Client: The target is dTTP/UTP pyrophosphatase from Eubacteriales.

Target sequence: MIILASASPRREELLKLITQNFKVVPSNADEQTDLKDARELVRFLACKKARDVAAAFPGDTVIGADTVVEAGGRVLGKPEDKADARRMITMLAGKSHTVYTGLCVIRNGAERCAVCATSVTFCAMAEKEIDAYIETEHVMDKAGAYAAQGGAAKFITGIEGDFFTVMGLPVHTLYELLKEDW

Starting minibinder: SIELLEEFAKAQKKSGEPGDFNRLFFMMEALLKGKITDEQMIEFLRLLQSDPAAAARVFDKYMQ

Structure prediction before any mutation:
Amino acid sequence: MIILASASPRREELLKLITQNFKVVPSNADEQTDLKDARELVRFLACKKARDVAAAFPGDTVIGADTVVEAGGRVLGKPEDKADARRMITMLAGKSHTVYTGLCVIRNGAERCAVCATSVTFCAMAEKEIDAYIETEHVMDKAGAYAAQGGAAKFITGIEGDFFTVMGLPVHTLYELLKEDW
Amino acid sequence: SIELLEEFAKAQKKSGEPGDFNRLFFMMEALLKGKITDEQMIEFLRLLQSDPAAAARVFDKYMQ
């Protein structure tokens, strides 16, 4: 059985592009860490989430994932409040930033990981466009205060890399990991 | 489906216009919500690769 160790509805929907036969068991892993490097961070958290769930399901395939946004050399987490969300979107506007998604697959006691990075470019945005976006969208539970498949899609002028990495589950990379001999 | 994933990878490599990414996100949303079929998505993806103007017309047709 395939188990998705994530509470993210987006990752659940995206996994359906690979297989309909899976269940969701959200991880209870503590996500506190001193890691500052975006690639190390998403790899670490993806693996931590997968290991947490795999301990209870040793005969199953367990998938963990984690996504962060990096801009200006800093990892952007979820905004603390709407003022912080405005600060994040203002930082992203008219610039390129990097989305990192880590994957960890645990099967038969073995662990395989991948980190996928994708550059996303936003158009210039007027202050009232930023305010309208924050007012109308659920940004508070999203890294970097945006989700590409929502109201932010109209601001994206370029993606260099993997579209699915931006959405939170690198579907092709995951498909290849699941297909490999273990 | 595997065919859909393969066509998506090809279409993404070819996409360079801002409207193309916007349409990709909307079509993916529609697919995940069951509002379009895999076949409709594959048609759109193939047109993005070969005839972006036709892809835009197909997008308008499916997103009415």
């Amino acid at each position: 059985m395939i188990i998705l160790a994530s509470a993210s509805p987006r990752r659940e929907e995206l996994l359906k592009l690979i297989t309909q036969n899976f269940k969701v068991v959200p991880s209870n892993a503590d996500e506190q860490t001193d890691l500052k490097d975006a690639r190390e961070l998403v790899r670490f958290l993806a693996c931590k989430k997968a290991r947490d769930v795999a301990a209870a399901f040793p005969g199953d395939t367990v998938i963990g994932a984690d996504t962060v946004v990096e801009a200006g050399g800093r990892v952007l987490g979820k905004p603390e409040d709407k003022a912080d969300a405005r600060r994040m979107i203002t930082m992203l506007a008219g610039k390129s930033h990097t989305v990192y998604t880590g994957l960890c697959v645990i099967r038969n006691g073995a662990e395989r990981c991948a980190v996928c990075a994708t550059s996303v470019t936003f158009c210039a945005m007027a202050e009232k466009e930023i305010d309208a976006y924050i007012e109308t969208e659920h940004v508070m539970d999203k890294a970097g205060a945006y989700a590409a498949q929502g109201g932010a899609a109209k601001f994206i002028t370029g993606i260099e890399g993997d579209f699915f990495t931006v959405m939170g589950l690198p579907v092709h990379t995951l498909y290849e990991l699941l297909k490999e001999d273990w | 489906s595997i065919e859909l994933l393969e066509e998506f990878a090809k279409a993404q490599k070819k996409s360079g216009e801002p409207g193309d990414f916007n349409r990709l996100f909307f079509m993916m949303e529609a697919l995940l919500k069951g509002k379009i079929t895999d076949e409709q998505m594959i048609e759109f993806l193939r047109l993005l690769q070969s005839d972006p103007a036709a892809a835009a017309r197909v997008f308008d047709k499916y997103m009415q």

All structures and binding outcomes here are computed predictions, not measurements.

The first round is L4->P + F21->W + F25->D. What happens?

Consultant: Binder L4 has no steady contact, F21 rests on target T157, G158 and I159, and F25 on target A148, Q149, A153 and F163. Predicted affinity decreases sharply, and no reliable pose emerges. Burying a charge at 25 may be responsible, though the replacements aren't separated.

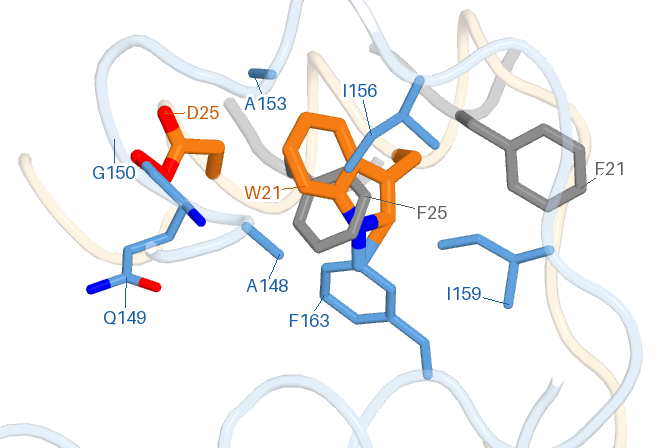
F21->W + F25->D near target A148, I159 and F163, with old side chains gray, new ones orange and target residues blue. Here and below, any dashes link polar atoms that lie close in one sampled model; the text goes by what most predictions agree on, which may be fewer bonds.

Client: What about A9->R + F21->I + L24->M?

Consultant: Binder A9 lacks a steady partner, F21 lies along target T157 to I159, and L24 grazes target F163. The combination is predicted to be beneficial and becomes the baseline. R9 reaches target H172, I21 meets G158 and F163, and M24 settles against F163. Better enclosure of that ring may help, but no single replacement can take the credit.

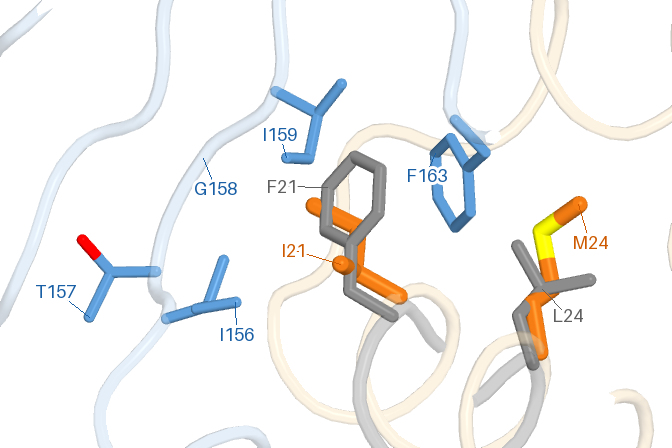
F21->I + L24->M beside target G158, I159 and F163.

Client: And L31->E on that baseline?

Consultant: Binder L31 only brushes target L17. The variant is much less likely to bind, by the model, and cannot be placed confidently. So light a contact hardly explains this; perhaps charge is unwelcome beside a hydrophobic patch.

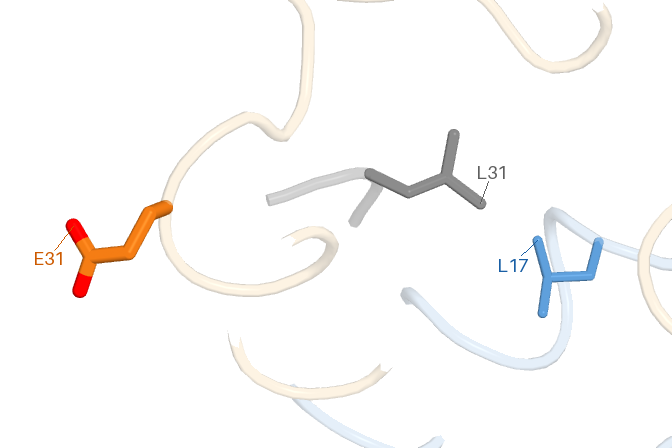
L31->E near target L17, overlaid on the earlier design's pose.

Client: How does R9->W + Q12->F + M28->S fare?

Consultant: Binder R9 touches target H172, Q12 hydrogen-bonds to the target backbone at G161 and F163, and M28 covers target L17, F164 and M167. This round is predicted to be strongly deleterious, leaving no dependable pose. Lost hydrogen bonds, lost packing and added bulk could each contribute.

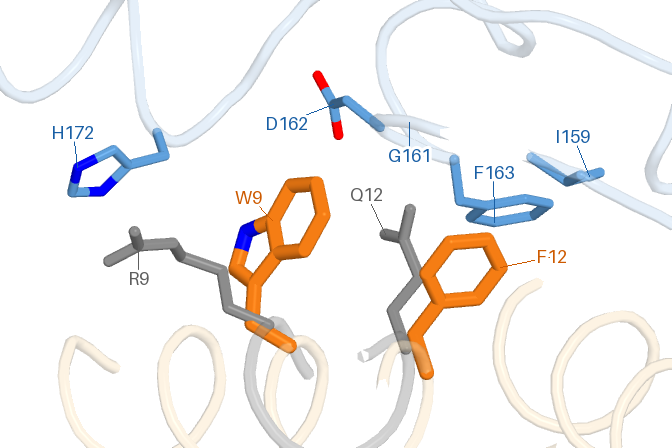
R9->W + Q12->F around target G161, F163 and H172.

Client: What does N22->Q do?

Consultant: Binder N22 scarcely reaches target A153, K154 and I156. Predicted affinity increases greatly, and Q22 joins the baseline. It lies against target K154 and hydrogen-bonds to the backbone of K154 and I156. One extra methylene probably brings the amide within range.

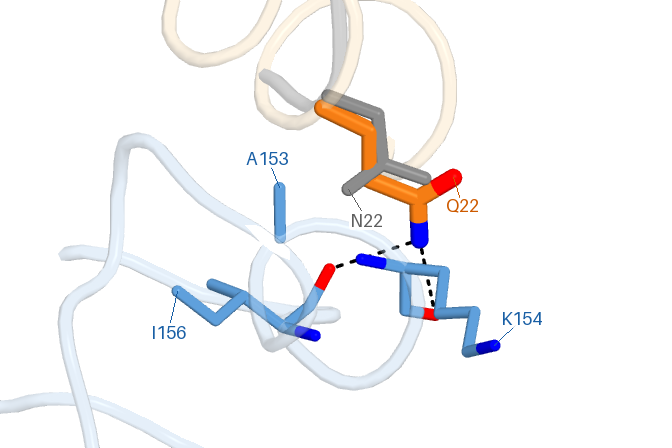
N22->Q beside target A153, K154 and I156.

Client: And S15->A + F26->D + L32->R?

Consultant: Binder S15 has no steady contact, F26 leans on target A153, and L32 on target E13, L14 and L17. By the model, binding becomes far less likely. A15 skims target F163, D26 barely reaches A153, and R32 keeps only E13. Trading hydrophobic packing for charges is a plausible cause.

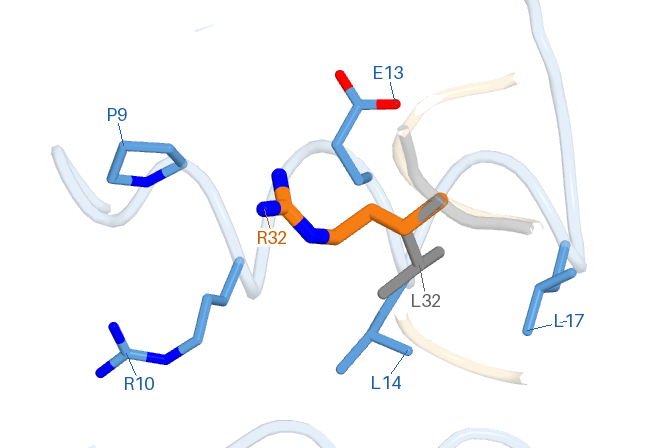
L32->R near target E13, L14 and L17.

Client: What about Q12->L alone?

Consultant: Binder Q12 sits against target F163 and hydrogen-bonds to its backbone. Predicted affinity falls steeply. Leucine still touches F163, but its side chain cannot hydrogen-bond, suggesting that packing alone is insufficient here.

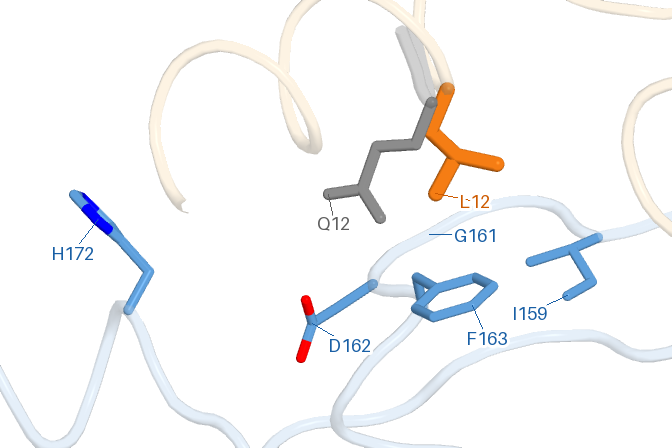
Q12->L near target G161, D162 and F163.

Client: And Q22->W?

Consultant: Binder Q22 bonds to the target backbone at K154 and I156. The replacement is predicted to be highly deleterious. Tryptophan rests on target A153 and makes neither bond, so bulk apparently cannot substitute for a well-placed amide.

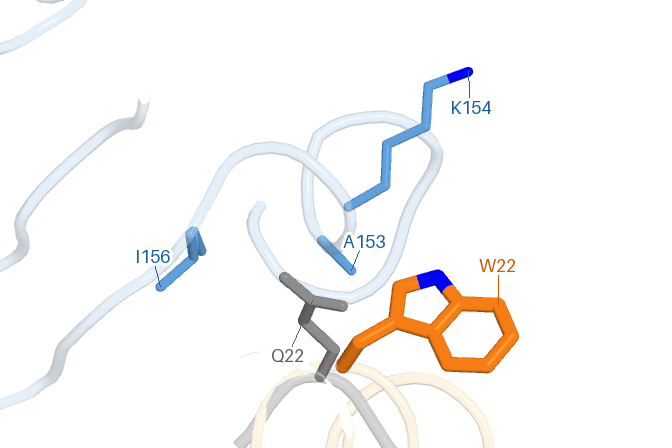
Q22->W beside target A153, K154 and I156.

Client: How about L5->Q + M24->Q + L32->A?

Consultant: Binder L5 contacts target L17, F164 and H172, M24 touches target F163, and L32 spans target E13, L14 and L17. The model makes this variant much less likely to bind, with no convincing pose. Stripping three hydrophobic side chains probably leaves too little nonpolar surface to bury.

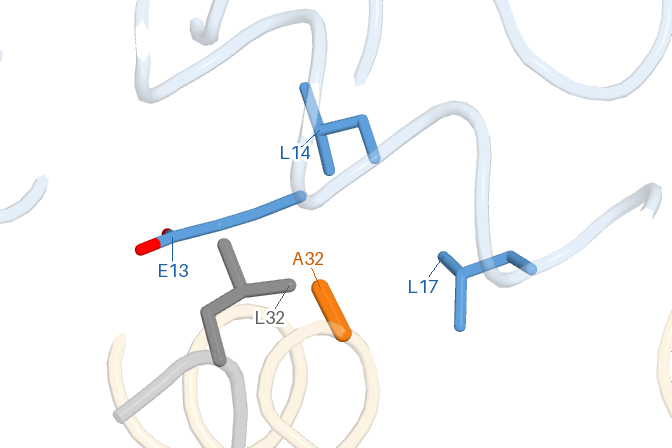
L32->A facing target E13, L14 and L17.

Client: What happens with S1->T?

Consultant: Binder S1 shares a backbone-to-backbone hydrogen bond with target L17. Predicted affinity decreases. Threonine still bonds to that backbone, so the contacts offer no clear explanation.

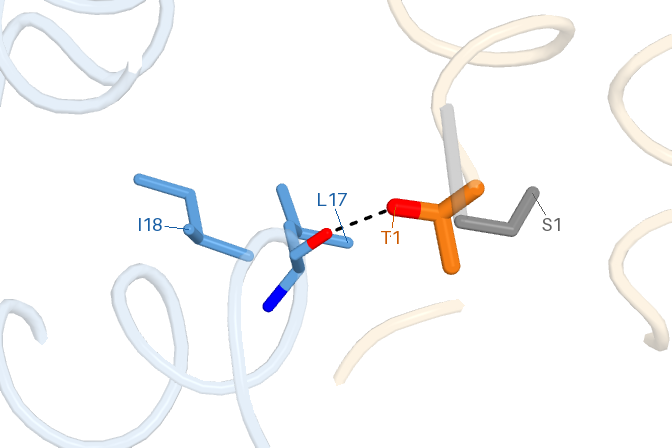
S1->T near target L17 and I18.

Client: And I21->E?

Consultant: Binder I21 nestles against target G158 and F163. This round is predicted to be strongly deleterious. Glutamate touches target I159 and F163 and even hydrogen-bonds to the I159 backbone, but that presumably fails to repay the cost of taking a charge out of water.

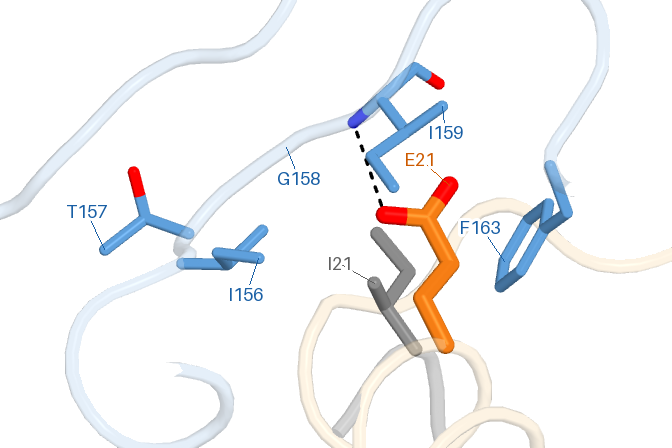
I21->E beside target G158, I159 and F163.

Client: What does F25->A do?

Consultant: Binder F25 sits among target A148, Q149, I156, I159, F163 and M167. There is a large decrease in predicted affinity. Alanine retains only F163, probably leaving a mostly hydrophobic pocket unfilled.

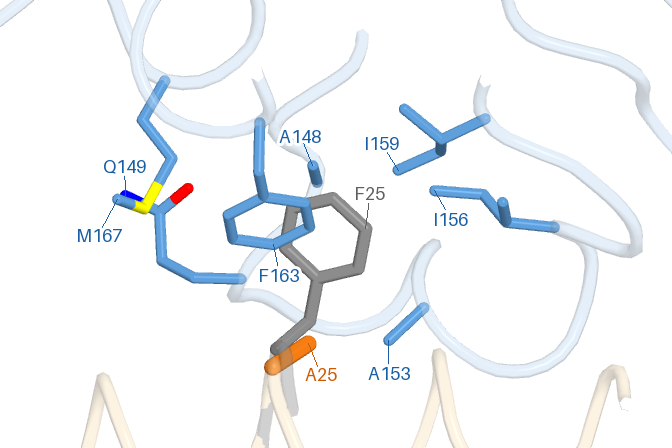
F25->A among target A148, I156, I159, F163 and M167.

Client: And L5->W?

Consultant: Binder L5 lies against target L17 and F164, while its backbone hydrogen-bonds to H172. Binding is far less likely, by the model. Tryptophan instead contacts target V171, H172 and Y175, and binder M28 loses target L17. The larger ring seems not to fit leucine's place.

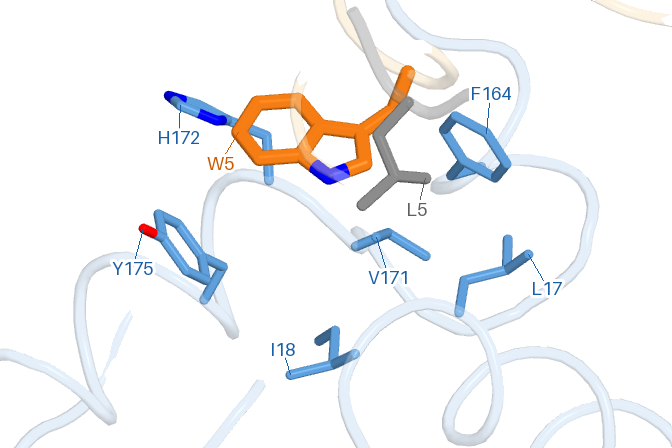
L5->W near target L17, F164, V171, H172 and Y175.

Client: How does P18->N fare?

Consultant: Binder P18, in the second helix, touches target T157. The replacement is predicted to be deleterious. Asparagine finds no steady partner; proline may supply both a small packing surface and local rigidity.

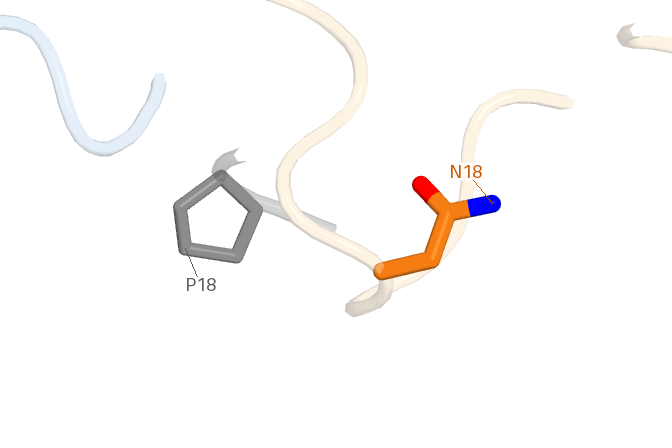
P18->N, with the old binder overlaid on the new pose and no target residue close enough to draw.

Client: What about S15->V?

Consultant: Binder S15 sits in a loop without a steady target contact. Predicted affinity increases markedly, and V15 enters the baseline. Valine meets target F163, and binder Q12 gains a hydrogen bond to target D162. The branched side chain probably covers a ring that alanine only skims.

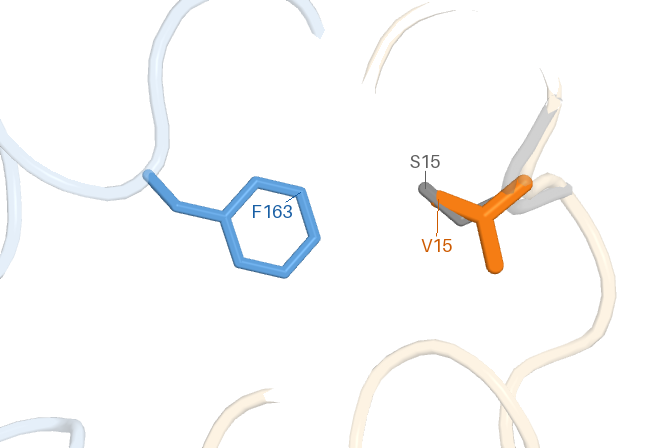
S15->V beside target F163.

Client: Which design ranks best overall?

Consultant: The one carrying A9->R + S15->V + F21->I + N22->Q + L24->M, with a confidently modelled interface and predicted affinity far above the start.

Its sequence: SIELLEEFRKAQKKVGEPGDIQRMFFMMEALLKGKITDEQMIEFLRLLQSDPAAAARVFDKYMQ

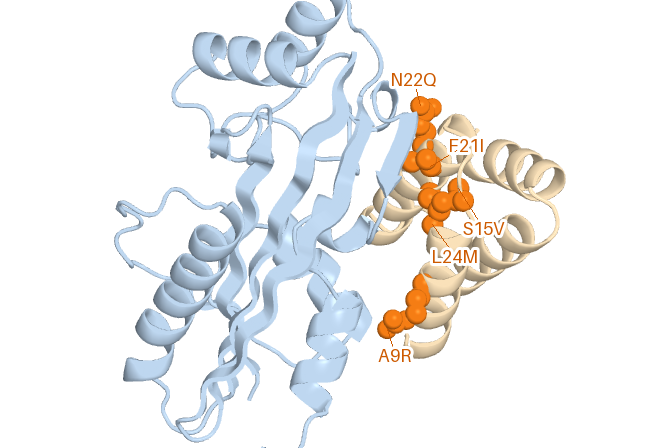
The whole final complex, target pale blue and binder pale orange, with side chains that differ from the start as orange spheres.

Client: So what does this target want from a binder?

Consultant: The predictions favor hydrophobic side chains around target F163: a large aromatic at binder position 25, supported by F8, V15, I21 and M24. A second patch, around target L17 and F164, suits the aliphatic binder residues L5, M28 and L32, although the evidence for 24, 28 and 32 comes from combined replacements, and for F8 from contacts alone. Glutamines are favored at binder 12 and 22, where they reach the target backbone, and S1 and P18 are worth keeping.

The predictions argue against acidic residues at binder 21 or 31, shrinking 25, tryptophan at 5 or 22, and exchanging either glutamine's hydrogen bonds for nonpolar bulk.